Reshaping a minibinder against the Colicin-E5 Imm protein

Our starting design is an 89-residue helical minibinder, set against the Colicin-E5 Imm protein from Alteromonadales, or possibly one domain of it. All the structures here are computed, and every change in binding is judged by prediction rather than by experiment.

The target: MLDRNFLYSDATEFFTNQGNNIMKLTPAAAIEVCRRSTDLNYIVSRVEGGIWHNPGFEMRLDCIWDRGIVCNGKQLSACEEAIRFIENESEEHSAFIISLQQIKT

The starting binder: MSLVDKIYEVLSKLLILVYGEPSFSKESVREYIGDEEDLKSFKYMVKNIIRDVYRQPDYSEEERKKIVELAEEALKLFEEAEEELRRRQ

Computed backbone of the complex, before any changes:
Amino acid sequence: MLDRNFLYSDATEFFTNQGNNIMKLTPAAAIEVCRRSTDLNYIVSRVEGGIWHNPGFEMRLDCIWDRGIVCNGKQLSACEEAIRFIENESEEHSAFIISLQQIKT
Amino acid sequence: MSLVDKIYEVLSKLLILVYGEPSFSKESVREYIGDEEDLKSFKYMVKNIIRDVYRQPDYSEEERKKIVELAEEALKLFEEAEEELRRRQ
Repeated sequence: MLDRNFLYSDATEFFTNQGNNIMKLTPAAAIEVCRRSTDLNYIVSRVEGGIWHNPGFEMRLDCIWDRGIVCNGKQLSACEEAIRFIENESEEHSAFIISLQQIKT
Repeated sequence: MSLVDKIYEVLSKLLILVYGEPSFSKESVREYIGDEEDLKSFKYMVKNIIRDVYRQPDYSEEERKKIVELAEEALKLFEEAEEELRRRQ
């Protein structure tokens, strides 16, 4: 069962607890979700970051990465960009929400 | 009630439903609606919530309806903020 008032540190929970676009993840867990998404035929479409106050999520508008729908981008390019964004922002931001889109076969 | 107060109230209710217990301030709202790029980001975030609510099975039908109502109310208030911002230009 997903707890919306919890900061998750295990990327497996994202996939088993329907974490898409809702679960707050530590930077390391968020990066791992991005890595595993390519193997699971997803594209990372959005990363939203903020500060975890233990409890409470303060979303930061200056910490949003969005691939957009315009895309001609490849799955790996989105994954690499998302990971770099999380790494760059993790010094000041402690929680991330990952949105994935499934790639049609 | 000021526009900042209205937006803060609507966002607090919305974000409780979407993210759980929120931790943000009225001062953050004031800062964000006073800057064109931040306001654009606010609108984009709220529009994404509307799109995403039907893709997240964890929401009940009651929650989906309420989320959409609050999000649409927030977008109307953001339009007012954009108009106010333009008058100051």

At the end of the binder's first helix, Y19 lies against target F57, M59 and I97. Its second and third helices gather Y32, S41 and F42 around target L61, while farther along the third, N48 and D52 meet target R46. The following loop and fourth helix bring D58, Y59 and E63 up to target R4. Each step below makes a swap or two in the working design, the best version so far.

Step 1 swaps Y to W at position 59, and predicted binding is weaker. The tyrosine rests against target R4 and I22. With tryptophan the binder cannot be placed reliably, so any explanation is a guess, though the larger ring may not fit. The tyrosine stays.

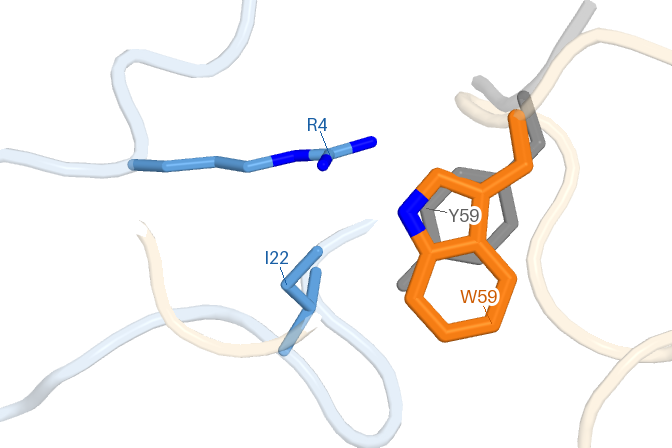
Y to W at position 59 beside target R4 and I22, with the old side chain in gray, the new one in orange and target residues in blue. In every panel, a dashed line is a polar contact in that particular model; a bond that most other predictions lack is treated as absent in the text.

Step 2 changes R to A at position 55, and predicted affinity is about the same. The arginine only grazes target Q101, and the alanine only grazes target N21, so this spot on the third helix seems to contribute little. The working design keeps its arginine.

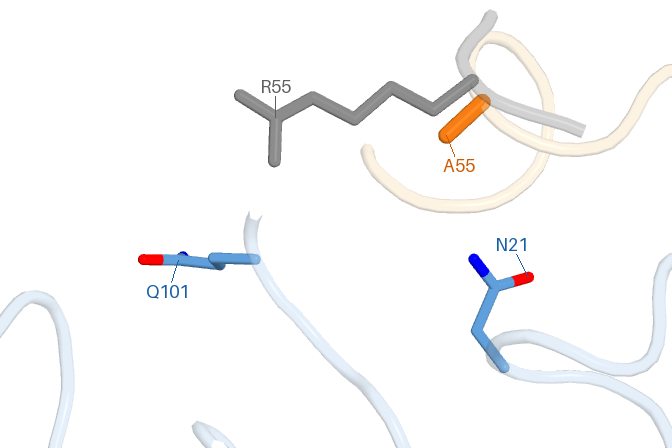
R to A at position 55, with target N21 and Q101.

Step 3 pairs M to F at position 45 with D to H at position 58, and the modelled interaction gets stronger. The methionine touches target M59, whereas the phenylalanine also reaches target E48 and L61, spreading a flat, greasy ring across the strand surface. At position 58, the aspartate's salt bridge to target R4 gives way to hydrogen bonds from histidine to the backbone of target N17 and Q18, while contact with target L2 remains. Either swap could account for the gain, and both enter the working design.

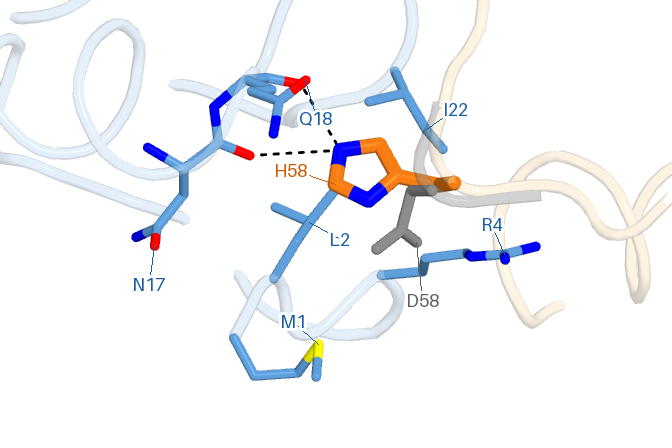
D to H at position 58, with target L2, R4, N17, Q18 and I22.

Step 4 combines P to T at position 57 with H to W at position 58. Predicted binding is much weaker. The proline leans on target Q18, but threonine finds no lasting contact. Tryptophan settles against target N20 and N21, without the histidine's hydrogen bonds or its contact with target L2. The loop appears to lose its fit, though the blame cannot be divided between the swaps. Neither is kept.

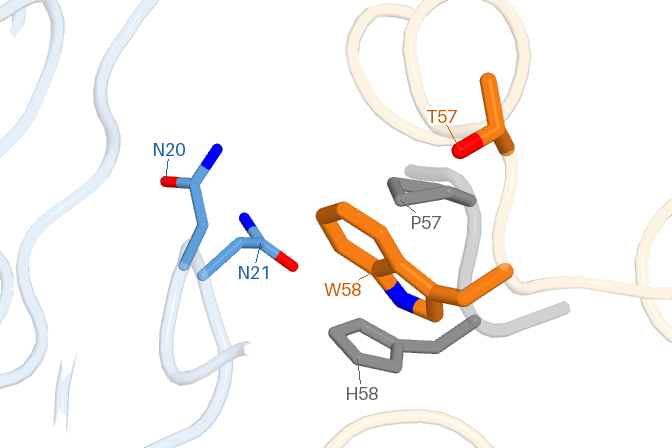
P to T at position 57 and H to W at position 58, with target N20 and N21 and the old binder overlaid on the new pose.

Step 5 turns F to K at position 45, and predicted affinity drops sharply. The phenylalanine lies over target E48, M59 and L61, while the lysine version has no trustworthy placement. Lysine could in principle pair with the glutamate, but putting a charge against methionine and leucine is probably too costly. F45 remains.

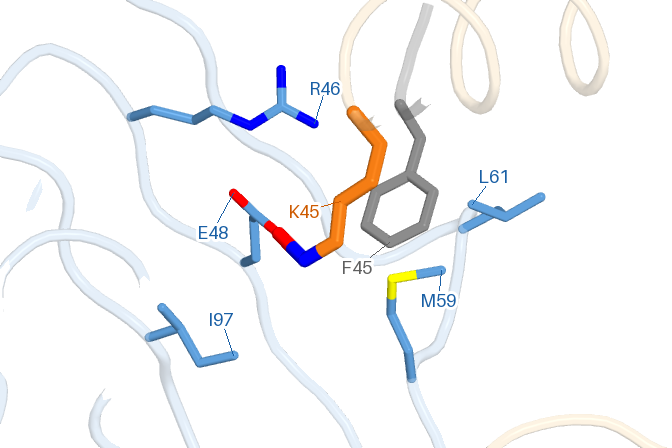
F to K at position 45, with target R46, E48, M59, L61 and I97.

In step 6, P to Y at position 57 makes the modelled interaction weaker. Like the earlier threonine, tyrosine gives up the contact with target Q18 and gains no steady replacement. Elsewhere, binder Y44 loses its hydrogen bond to target D66. Proline restricts the backbone and may hold this loop in a useful shape. It stays.

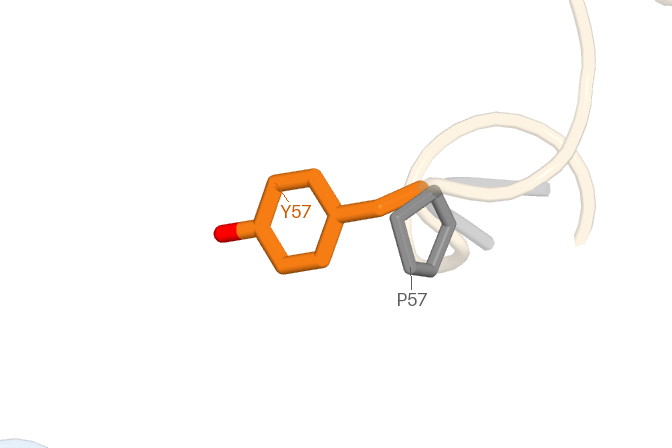
Close-up of P to Y at position 57, with no target residue near enough to draw.

Step 7 swaps Y to M at position 59, and predicted binding is far weaker. Methionine does not maintain the tyrosine's contacts with target R4 and I22, and neighbouring binder H58 loses its hold on target L2 and N17. Taken with the tryptophan result, this suggests that a ring of tyrosine's size and shape supports the loop. The swap is dropped.

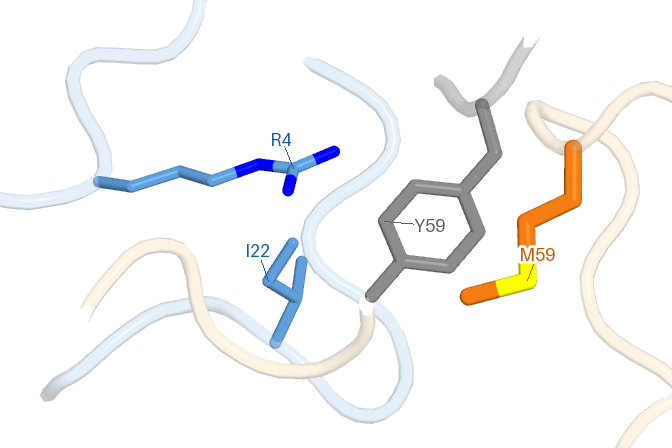
Y to M at position 59, with target R4 and I22.

With Y to H at position 32 in step 8, predicted affinity is lower. The tyrosine packs against target L61 and hydrogen bonds to both that residue's backbone and target R60. Histidine keeps the packing but loses the bonds, probably because it cannot reach as far as the tyrosine hydroxyl. Y32 is retained.

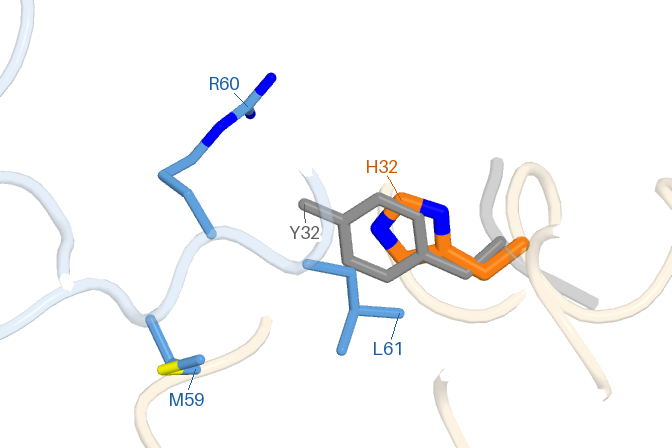
Y to H at position 32, with target M59, R60 and L61.

Step 9 changes S to Y at position 23, and predicted binding is stronger. In the working design, the serine makes a backbone-to-backbone hydrogen bond with target M59. Tyrosine makes that bond with target F57 instead and lays its ring against target H53 and E58, while binder Y19 regains a contact with target F57 that it lost in step 3. The added packing seems to outweigh the loss of a salt bridge between binder E21 and target K24. Y23 joins the working design.

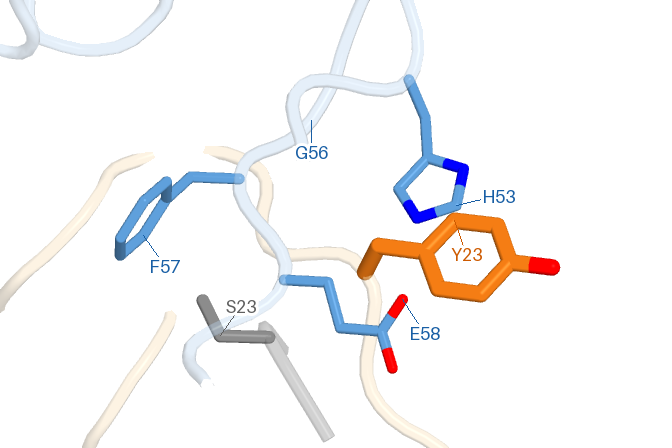
S to Y at position 23, with target H53, G56, F57 and E58.

Step 10 swaps F to M at position 42, and the modelled interaction gets much weaker. Both side chains touch target L61, so that contact alone does not explain it. The binder shifts, however, with its L17 losing a backbone hydrogen bond to target R4 and its Y19 leaving target K24 and F57. The rigid ring may help set the binder's position, and it stays.

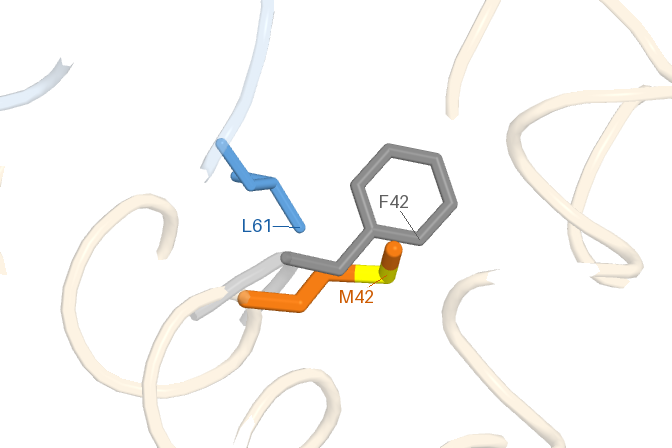
F to M at position 42, with target L61.

Step 11 changes Y to L at position 23. Predicted affinity is far lower. Leucine abandons target H53 and E58 for target F57 and M59, and the backbone bond moves back to M59. The binder shifts too, again pulling its Y19 off target K24 and F57. Being hydrophobic is apparently not enough here, and the tyrosine is kept.

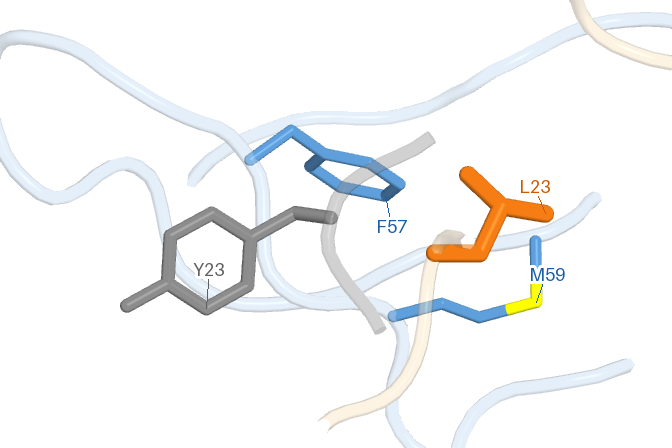
Y to L at position 23, with target F57 and M59 and the old binder overlaid on the new pose.

In step 12, Y to E at position 19 gives weaker predicted binding. Glutamate preserves the backbone hydrogen bond to target K24 and still touches K24 and F57, but it loses the tyrosine's packing against target M59 and I97. A charged tip is probably a poor substitute for a ring on that nonpolar surface. Y19 remains.

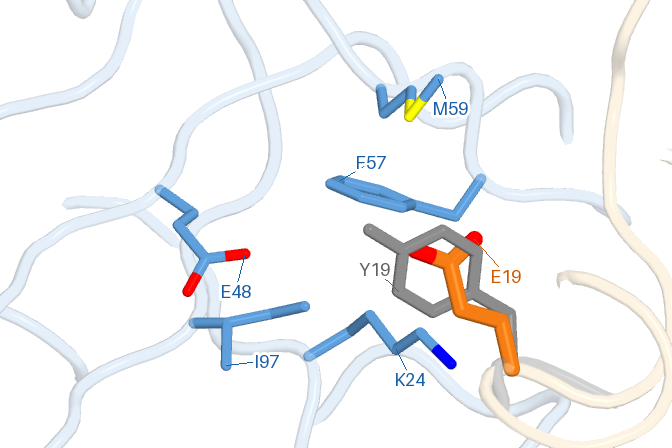
Y to E at position 19, with target K24, E48, F57, M59 and I97.

Step 13 turns H to L at position 58, and the modelled interaction weakens. Leucine keeps the contact with target L2 but misses I22, and its side chain cannot hydrogen bond to the backbone of target N17 and Q18. This site seems to favor a compact ring that can both pack and make polar contacts, so histidine stays.

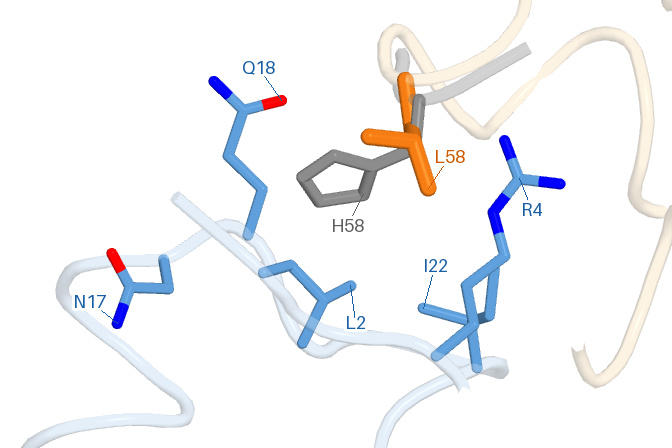
H to L at position 58, with target L2, R4, N17, Q18 and I22.

Step 14 swaps N to A at position 48, and predicted affinity falls. Asparagine lies against target R46, while alanine only brushes R46 and D66. The salt bridges from binder D52 to target R46 and from binder E63 to target R4 also disappear. The asparagine may help steady R46 for its acidic partner, and it is retained.

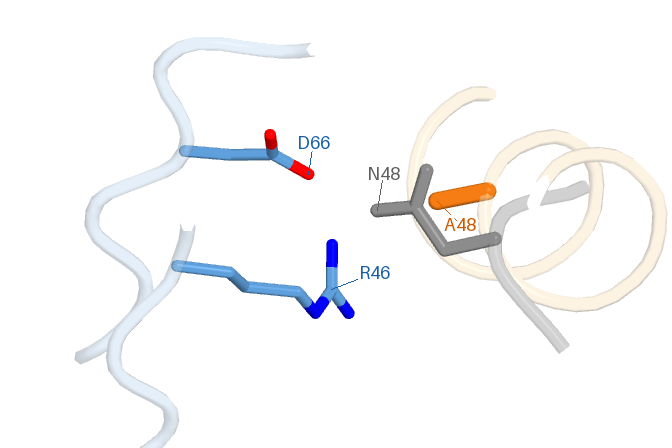
N to A at position 48, with target R46 and D66.

Step 15 changes Y to V at position 19, and predicted binding is much weaker. Valine loses the tyrosine's packing against target K24, F57, M59 and I97, and its backbone bonds to target R4 in place of K24. The binder shifts, taking its Y23 off target H53. Short, branched valine presumably cannot span even the part of the site that glutamate reaches. The swap is discarded.

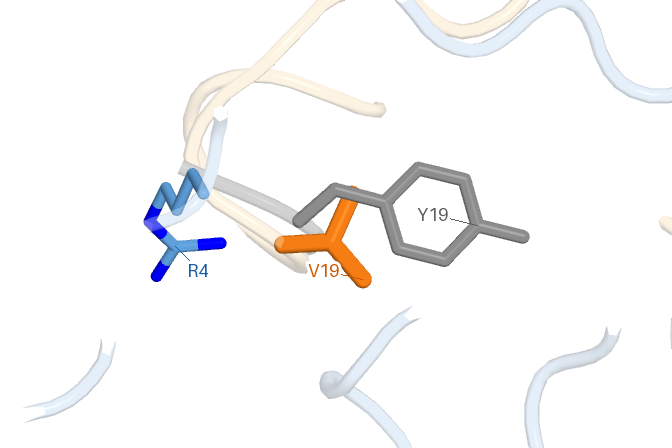
Y to V at position 19, with target R4 and the old binder overlaid on the new pose.

With E to Q at position 63 in step 16, the modelled interaction becomes far weaker. Glutamate forms a salt bridge with target R4, and the glutamine version cannot be placed with any certainty. The side chains are nearly the same size, which points to the lost charge as the likely cause. E63 stays.

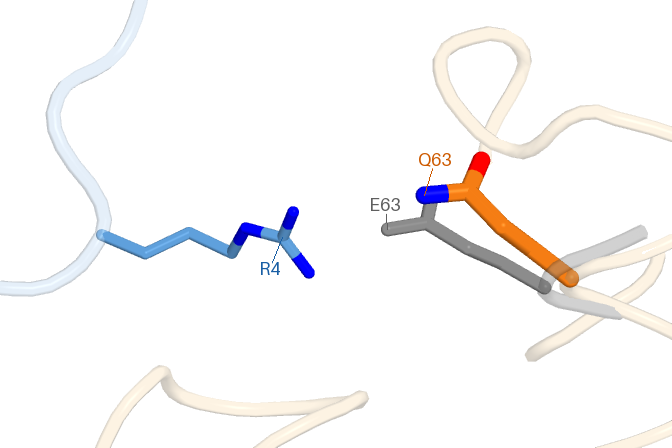
E to Q at position 63 beside target R4, with the variant overlaid on the earlier design's pose.

Step 17 swaps V to A at position 53, and predicted affinity is higher. Neither side chain has a steady contact with the target, so direct contacts do not explain the gain. Nearby, binder D52 picks up target N21 and binder H58 gains a backbone hydrogen bond to target R4, while binder Y59 loses target I22. The smaller residue may let the helix end and loop settle differently. A53 enters the working design.

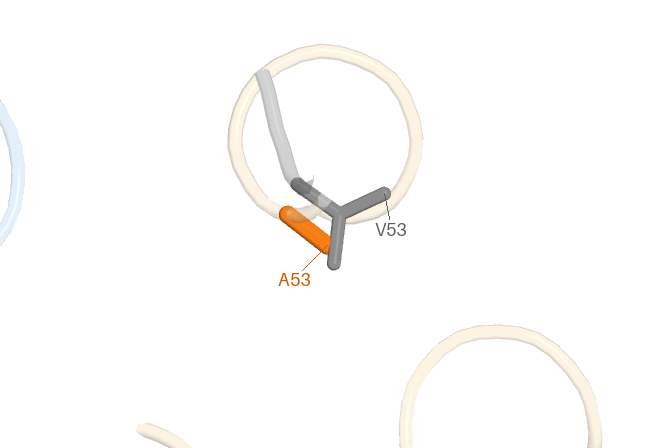
Close-up of V to A at position 53, with no target residue near enough to draw.

That makes this the best design of the run. It differs from the start by Y23, F45, A53 and H58, its interface is modelled with confidence, and its predicted binding is much stronger.

The final binder: MSLVDKIYEVLSKLLILVYGEPYFSKESVREYIGDEEDLKSFKYFVKNIIRDAYRQPHYSEEERKKIVELAEEALKLFEEAEEELRRRQ

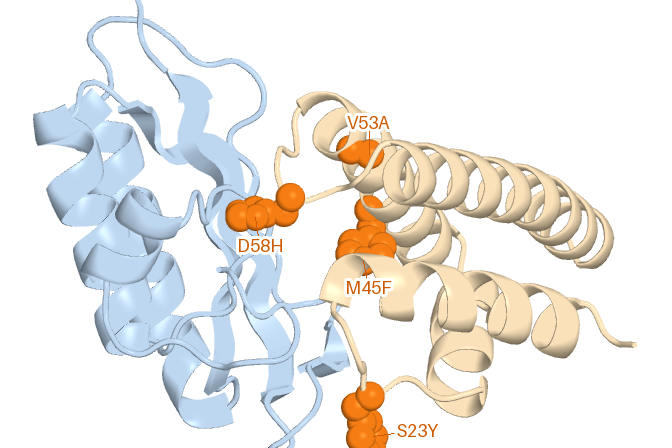
The final complex, with the target in pale blue, the binder in pale orange and the side chains that differ from the start as orange spheres.

For this target, the predictions favor aromatic binder residues along the exposed strand and its adjoining loops: Y19 over target F57, M59 and I97, Y23 against target H53 and E58, and F42 and F45 around target L61, with Y32 reaching target R60. Around target R4, they favor a negative charge at binder position 63 and a loop carrying P57, a hydrogen-bonding H58 and Y59. Target R46 appears best served by binder N48 alongside acidic D52, while a small residue suits binder position 53 and the arginine at 55 seems dispensable.

The predictions argue against putting a charge on the nonpolar patch at binder position 19 or 45, trading the interface rings for aliphatic side chains, and neutralizing binder E63. Extra bulk is no sure remedy either, since the loop at binder positions 57 to 59 appears to need a close match in shape.